# Minibinder mutations against a surface-adhesin protein E-like domain

Target, a surface-adhesin protein E-like domain-containing protein from Cyanophyceae: MQGLRDLRLRRLISTLGATTLFVGLLGGAGLSQDAWVRLLTDDDNEIWYVNPNSIQRNGPIRFFWVYRDASANRPILVERGRNAYGMTAYLSADCRSGAVRIRAAEFFDENSTLVTKLAPGDRGPAGNAFRGHPVAQAVARYVCDR

Starting minibinder, 77 residues: MSIKEGILAELIFFLGPNGPSSSGNSDMTAEEFMEKLDELIASSASVQKIFELYLSLSPEERERAIEELNREVREEE

In silico complex, binder last:
Amino acid sequence: MQGLRDLRLRRLISTLGATTLFVGLLGGAGLSQDAWVRLLTDDDNEIWYVNPNSIQRNGPIRFFWVYRDASANRPILVERGRNAYGMTAYLSADCRSGAVRIRAAEFFDENSTLVTKLAPGDRGPAGNAFRGHPVAQAVARYVCDR
Amino acid sequence: MSIKEGILAELIFFLGPNGPSSSGNSDMTAEEFMEKLDELIASSASVQKIFELYLSLSPEERERAIEELNREVREEE
Repeated sequence: MQGLRDLRLRRLISTLGATTLFVGLLGGAGLSQDAWVRLLTDDDNEIWYVNPNSIQRNGPIRFFWVYRDASANRPILVERGRNAYGMTAYLSADCRSGAVRIRAAEFFDENSTLVTKLAPGDRGPAGNAFRGHPVAQAVARYVCDR
Repeated sequence: MSIKEGILAELIFFLGPNGPSSSGNSDMTAEEFMEKLDELIASSASVQKIFELYLSLSPEERERAIEELNREVREEE
């Protein structure tokens, strides 16, 4: 069951959207295991979600997962003719500076099948990542207030 | 090479494959972008300079640059 984590995250988002009928069945908000919070819709009509239950604190640093839904737009990435319309990303935010770093990302096609991964970890270009970028600002503000 | 994986992730995450809304008008090809990227990396240029270079590309060349960068990241594995 490789990629179960990735398929589960995508399926959980779709399942939660489809199960509004069950608001009280599973104990409501108290039993939602992976409640994704819609954070913003960007200028390209991509929808960004953050998983508040995934936030882990290490001093001034927050580590957490986000999901990017590009299904209503162009592909995020094309690899060998395979189109990715969904992306889960493991991020860190430094709450002192507001810097956000991409530590891992997984890309999924319209059937939630893994297209490719990136795992830069602590490596990246010199200097700060984007403090001025709208998505990075929204993400950092959200996780750093927690 | 691992720095390029980080750059690839940042380009995809923050800029994405923008539609034709960009006014990028450079004649620079994705191949020339990759050469200039190597120079920026060697000089420890800021992420902002790397993003400015990428955004100068036409949308078609941006897609090719992402594909080329991804290929390089995969081939170094």

The site comprised target strands bearing W48, M87, L91, V100, I102, F107 and L118, loops including A119–H133, and helical V135 and A136. The binder's first helix lay against it, with helix 3 near target P125 and helix 4 near target E79. All structures and binding outcomes here were computed, and none was measured.

## Round 1: Q48→R

The calculation strongly disfavored this mutation. Binder Q48, in helix 3, had only grazed target N128 and A129, and the variant could not be placed reliably. A long, positive side chain may suit this loop poorly, perhaps because target R131 is nearby.

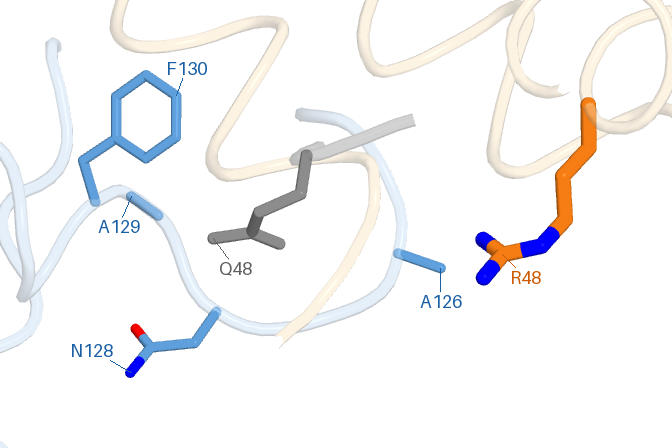
Q48→R overlaid on the earlier pose near target N128 and A129, with the old side chain gray, the new one orange and target residues blue. Only one of the repeated predictions is pictured each time, with dashes for its possible hydrogen bonds; the text goes by what most predictions agree on, which may be fewer bonds.

## Round 2: F51→Y + R74→E

The pair was disfavored. Binder F51 had rested on target F130, while binder R74 had formed a salt bridge with target E79 and hydrogen bonds to T116 and the K117 backbone. No dependable pose emerged. Glutamate could repel E79, though the tyrosine may also have contributed.

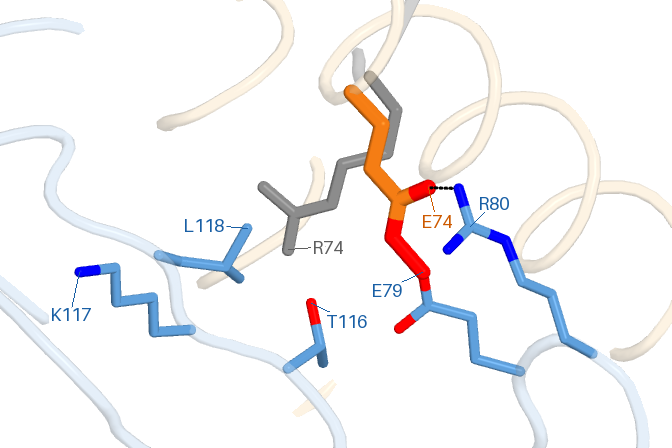
R74→E with target E79, T116 and K117.

## Round 3: E5→R

Arginine here was heavily disfavored. Binder E5, in helix 1, had lain against target L118 and A119 and hydrogen-bonded to the A119 backbone. The variant's placement was uncertain, but added length or positive charge near target R123 could explain the loss.

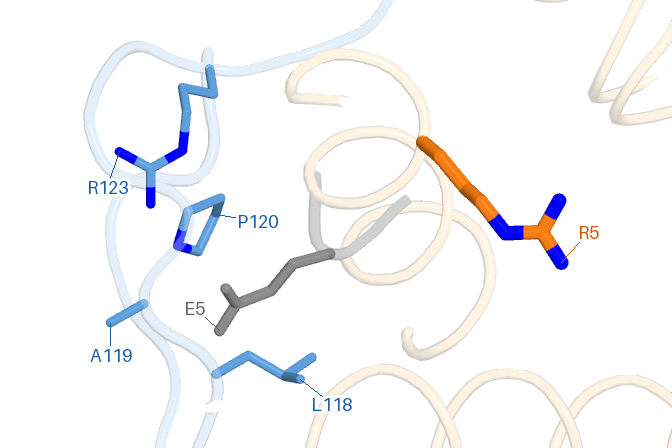
E5→R overlaid on the earlier pose near target L118, A119 and R123.

## Round 4: I66→F + R74→D

The calculation disfavored these helix 4 mutations by a wide margin, leaving no trustworthy pose. Binder I66 had merely brushed target L77. Aspartate at 74 would put a short acid opposite target E79, although its effect could not be separated from the phenylalanine's.

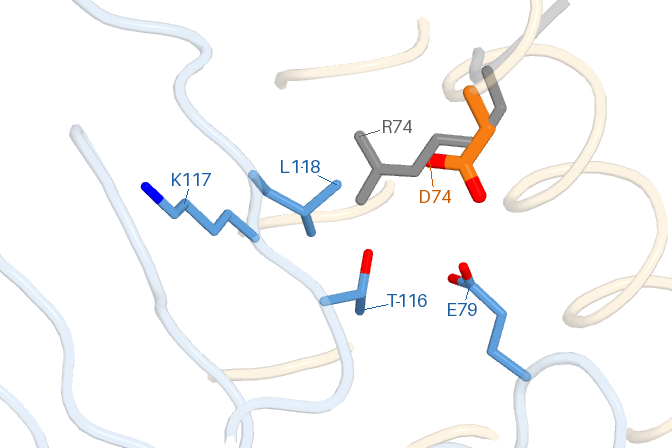
R74→D overlaid on the earlier pose near target E79, T116 and K117.

## Round 5: P17→L

This mutation was about neutral and was not kept. The binder's loop proline had touched target I76, whereas leucine found no lasting partner, suggesting that the contact mattered little.

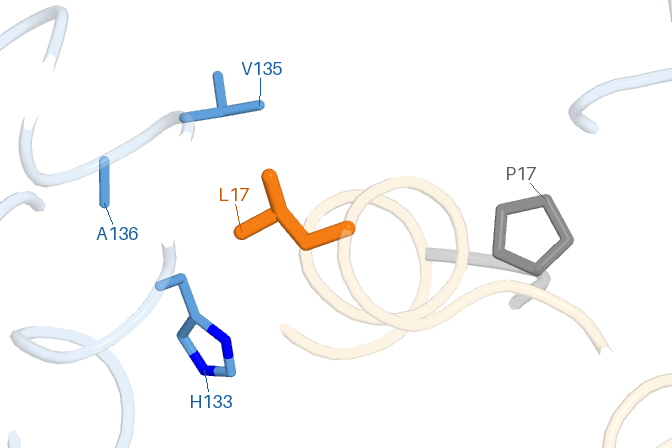
P17→L, with the old binder overlaid on the new pose, near target H133, V135 and A136.

## Round 6: A9→R

The calculation came out firmly against this mutation. Binder A9 had sat against target I102, and the variant had no reliable pose. That nonpolar spot probably could not accommodate a large, charged side chain.

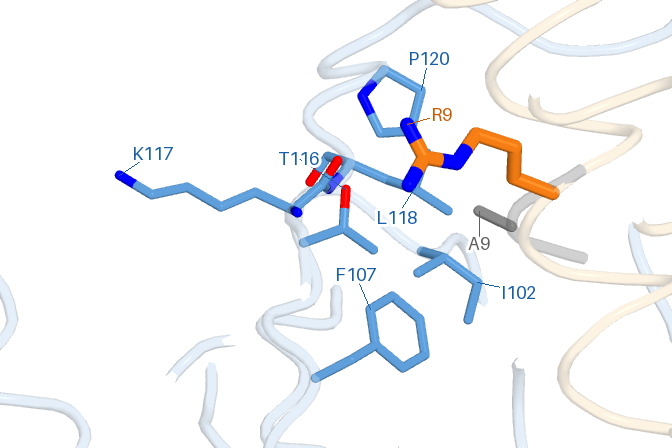
A9→R overlaid on the earlier pose near target I102, F107 and L118.

## Round 7: L8→R + I12→V

Together these were disfavored. Binder L8 had covered target L118, and binder I12 had met target F107 while its backbone hydrogen-bonded to R68. The new contacts were unresolved, but either adding charge or trimming isoleucine could have eroded the hydrophobic packing.

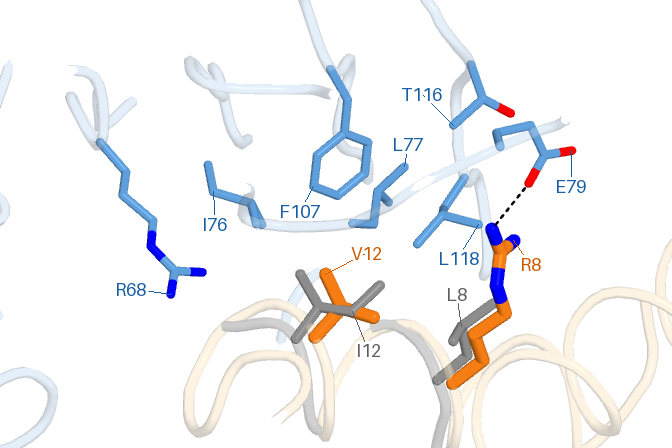
L8→R + I12→V with target R68, F107 and L118.

## Round 8: E10→M + F13→E + F14→W + R74→Y

This set was strongly disfavored and gave no credible pose. Binder F13 had filled a pocket lined by target W48, V66, M87, A89, L91, I102 and V135, where burying an acid would likely be costly. Blame remained shared, since binder E10 had touched target P125, F14 had contacted residues including V100 and H133, and R74 had paired with E79.

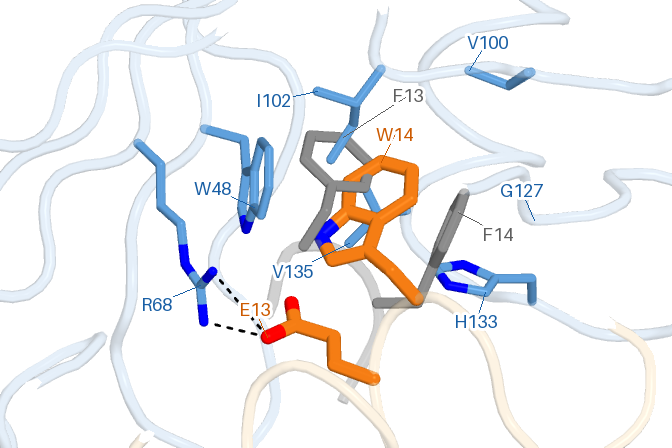
F13→E + F14→W with target W48, V100, I102 and H133.

## Round 9: Q48→E

The calculation favored this mutation, and the variant became the working design. Binder E48 settled against target A129, which glutamine had only skimmed. Elsewhere, binder I3 gained target G124 and P125, and binder E10 traded P125 for a salt bridge with R101. Given the result with arginine, negative charge plausibly suited this arginine-bearing region.

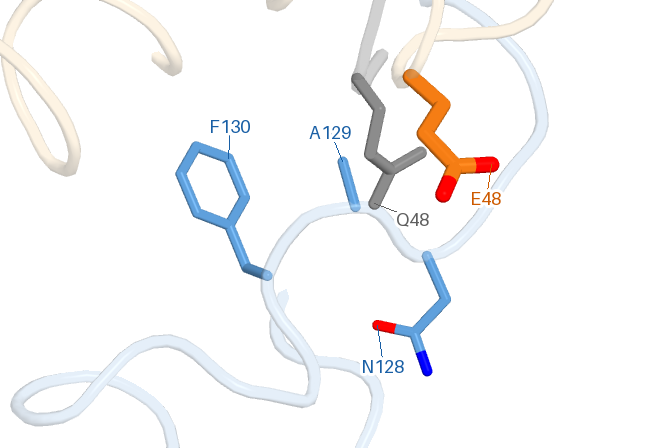
Q48→E with target N128, A129 and F130.

## Round 10: E10→W + P20→K + V47→I + F51→L

The combination was favored, and all four mutations were carried forward. Binder position 10 gave up the R101 salt bridge, but tryptophan spread over target V100, I102, P125 and G127 and hydrogen-bonded to the P125 backbone. Binder K20 grazed target D44, where proline had lacked a stable partner.

Binder I47 retained only P125 from valine's wider contacts with that target loop. L51 lost target A129 and F130, and binder F14 lost V100 and F130. The tryptophan's broad nonpolar face may have outweighed these losses, but it was never tested alone.

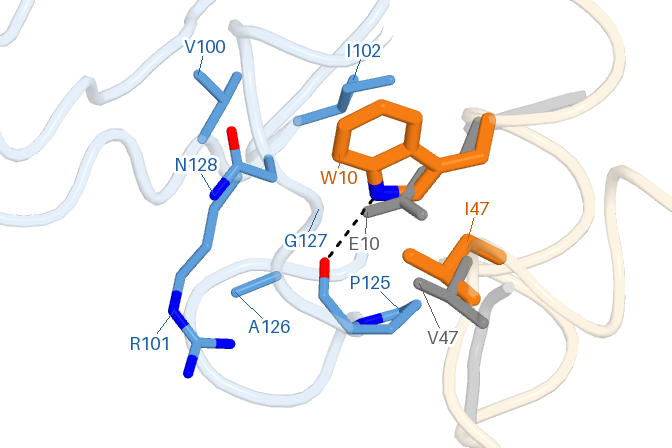
E10→W + V47→I with target V100, I102, P125 and G127.

## Round 11: N18→F

The calculation had no real preference, so N18 stayed. This binder loop residue had lightly touched target D44, N73 and R74, and phenylalanine similarly skimmed target R74 and P75. Binder K20 gained contacts with target D43 and D44 without evident benefit.

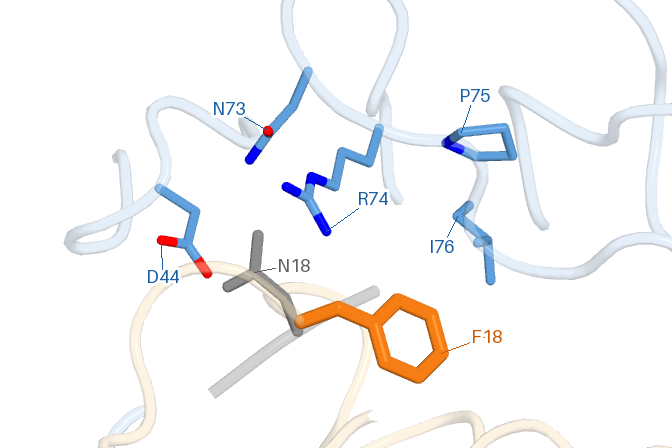
N18→F with target D44, N73, R74 and P75.

## Round 12: F14→Y + E48→Q

Neither favored nor disfavored, this pair was set aside. Binder Y14 kept target H133, lost A136 and hydrogen-bonded to the G132 backbone. Binder Q48 lost glutamate's hydrogen bond to the target N128 backbone and its contact with R131. A gain and a loss may have cancelled.

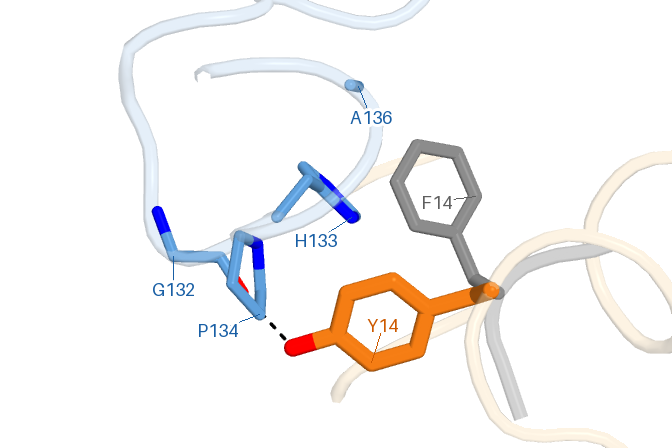
F14→Y with target G132, H133 and A136.

## Round 13: E5→Y + L8→V + F13→M + E48→Q

The calculation sharply disfavored this group, and the pose became uncertain. Binder E5 and E48 had hydrogen-bonded to the target backbone at A119 and N128, while L8 had covered target L118. Methionine at binder 13 may have filled the W48 pocket less well than a rigid ring, but no single cause was isolated.

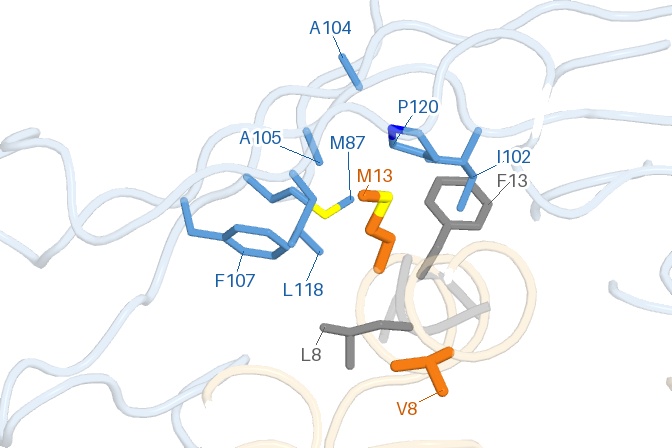
L8→V + F13→M with target M87, I102, F107 and L118.

## Round 14: I3→A + I7→R + I66→T + R74→Q

These mutations were heavily disfavored, with no reliable placement. Binder I3 and I7 had both rested on target P125, and I66 had brushed L77. Losing nonpolar cover on the proline could have hurt, as could replacing binder R74 with a neutral side chain unable to form the salt bridge to target E79.

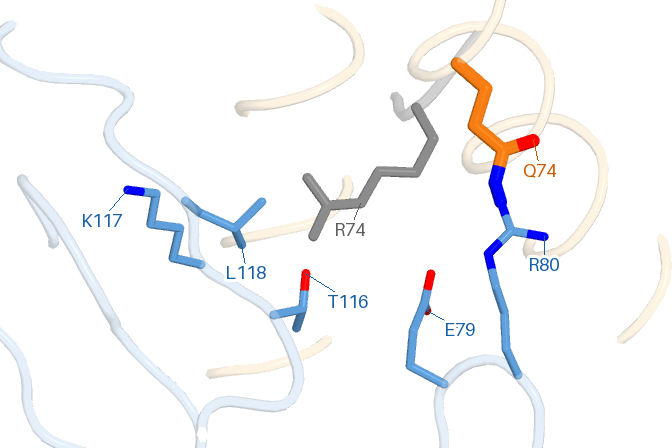
R74→Q with target E79, T116 and K117.

## Round 15: E5→Q

The calculation was essentially indifferent, and E5 remained. Binder Q5 preserved the hydrogen bond to the target A119 backbone while losing the packing on L118–P120. Negative charge therefore seemed dispensable here, even though arginine had fared poorly.

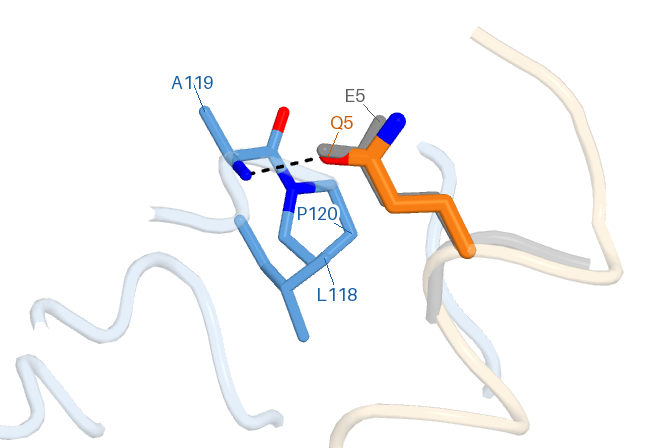
E5→Q with target L118, A119 and P120.

## Round 16: F14→E + N18→G

Favored by the calculation, this pair joined the working design. Binder F14 had lain on target H133 and A136. Glutamate stayed against H133 and added a hydrogen bond to it, while binder W10 gained H133 and A136, and F13 gained A136. Binder G18 shed asparagine's faint contacts. A polar partner may have suited the histidine, although glycine's flexibility could also have helped.

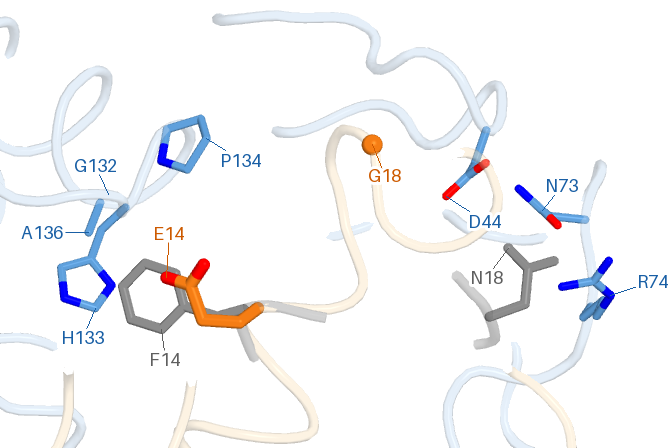
F14→E + N18→G with target D44, N73, H133 and A136.

## Round 17: L8→Y

Tyrosine made little difference to the calculation and was not adopted. It covered target L118 as leucine had, suggesting room for a ring. Binder I12 gained target L77, while I3 lost P125 and F13 lost A136.

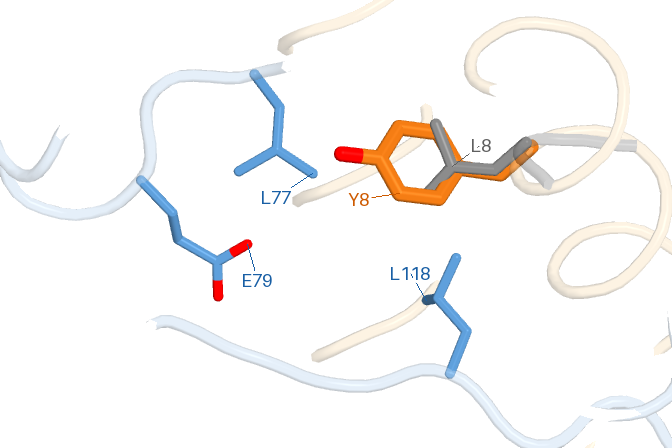
L8→Y with target L77, E79 and L118.

## Round 18: G19→F

The calculation rated this about level, and G19 was retained. The binder's loop glycine had just reached target D44, and phenylalanine made no persistent contact, so its ring apparently added nothing.

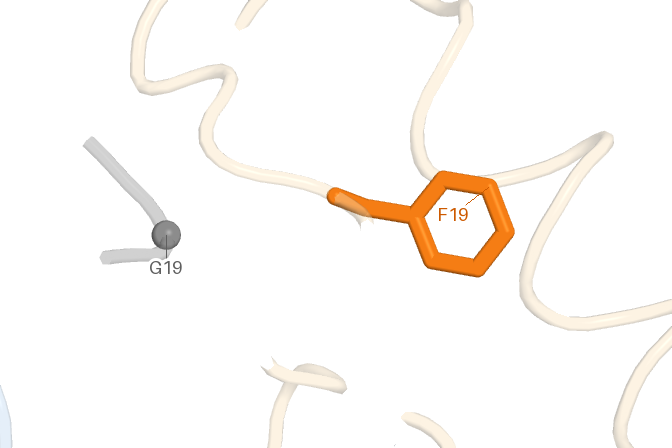
G19→F, with the old binder overlaid on the new pose and no target residue close enough to be drawn.

## The resulting design

The best design came from round 16 and carried E10→W + F14→E + N18→G + P20→K + V47→I + Q48→E + F51→L. The calculation strongly favored it over the start and modelled its interface with confidence.

Final sequence: MSIKEGILAWLIFELGPGGKSSSGNSDMTAEEFMEKLDELIASSASIEKILELYLSLSPEERERAIEELNREVREEE

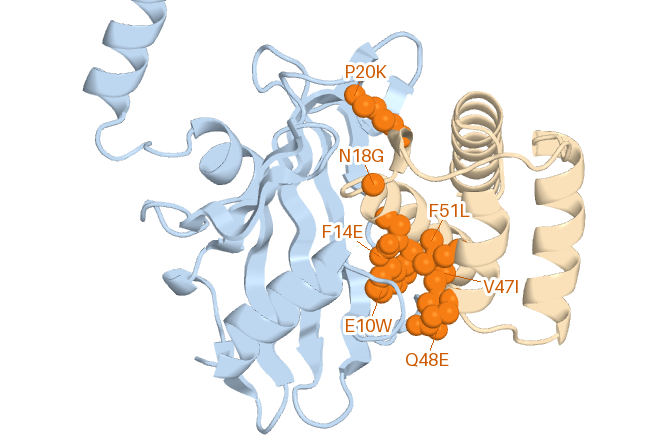
The whole final complex, with the target pale blue, the binder pale orange and side chains that differ from the start as orange spheres.

## What this target wants

The predictions favored a nonpolar face on binder helix 1: W10 across target V100, I102 and P125, F13 in the W48 pocket, and small A9 against I102. Binder I3, I7 and I47 covered target P125, I12 met F107, and leucine or tyrosine at 8 covered L118.

Around that core, the favored designs placed binder E14 and E48 beside target H133, a hydrogen-bonding glutamate or glutamine at 5 beside A119, and binder R74 opposite target E79. Support for W10, F13, E14 and R74 came from modelled contacts and combined mutations, so their individual contributions remained uncertain.

The predictions argued most clearly against arginine at binder 5, 9 or 48, and more tentatively against replacing F13 or R74. Larger hydrophobic residues at loop positions 17–19 brought no predicted benefit.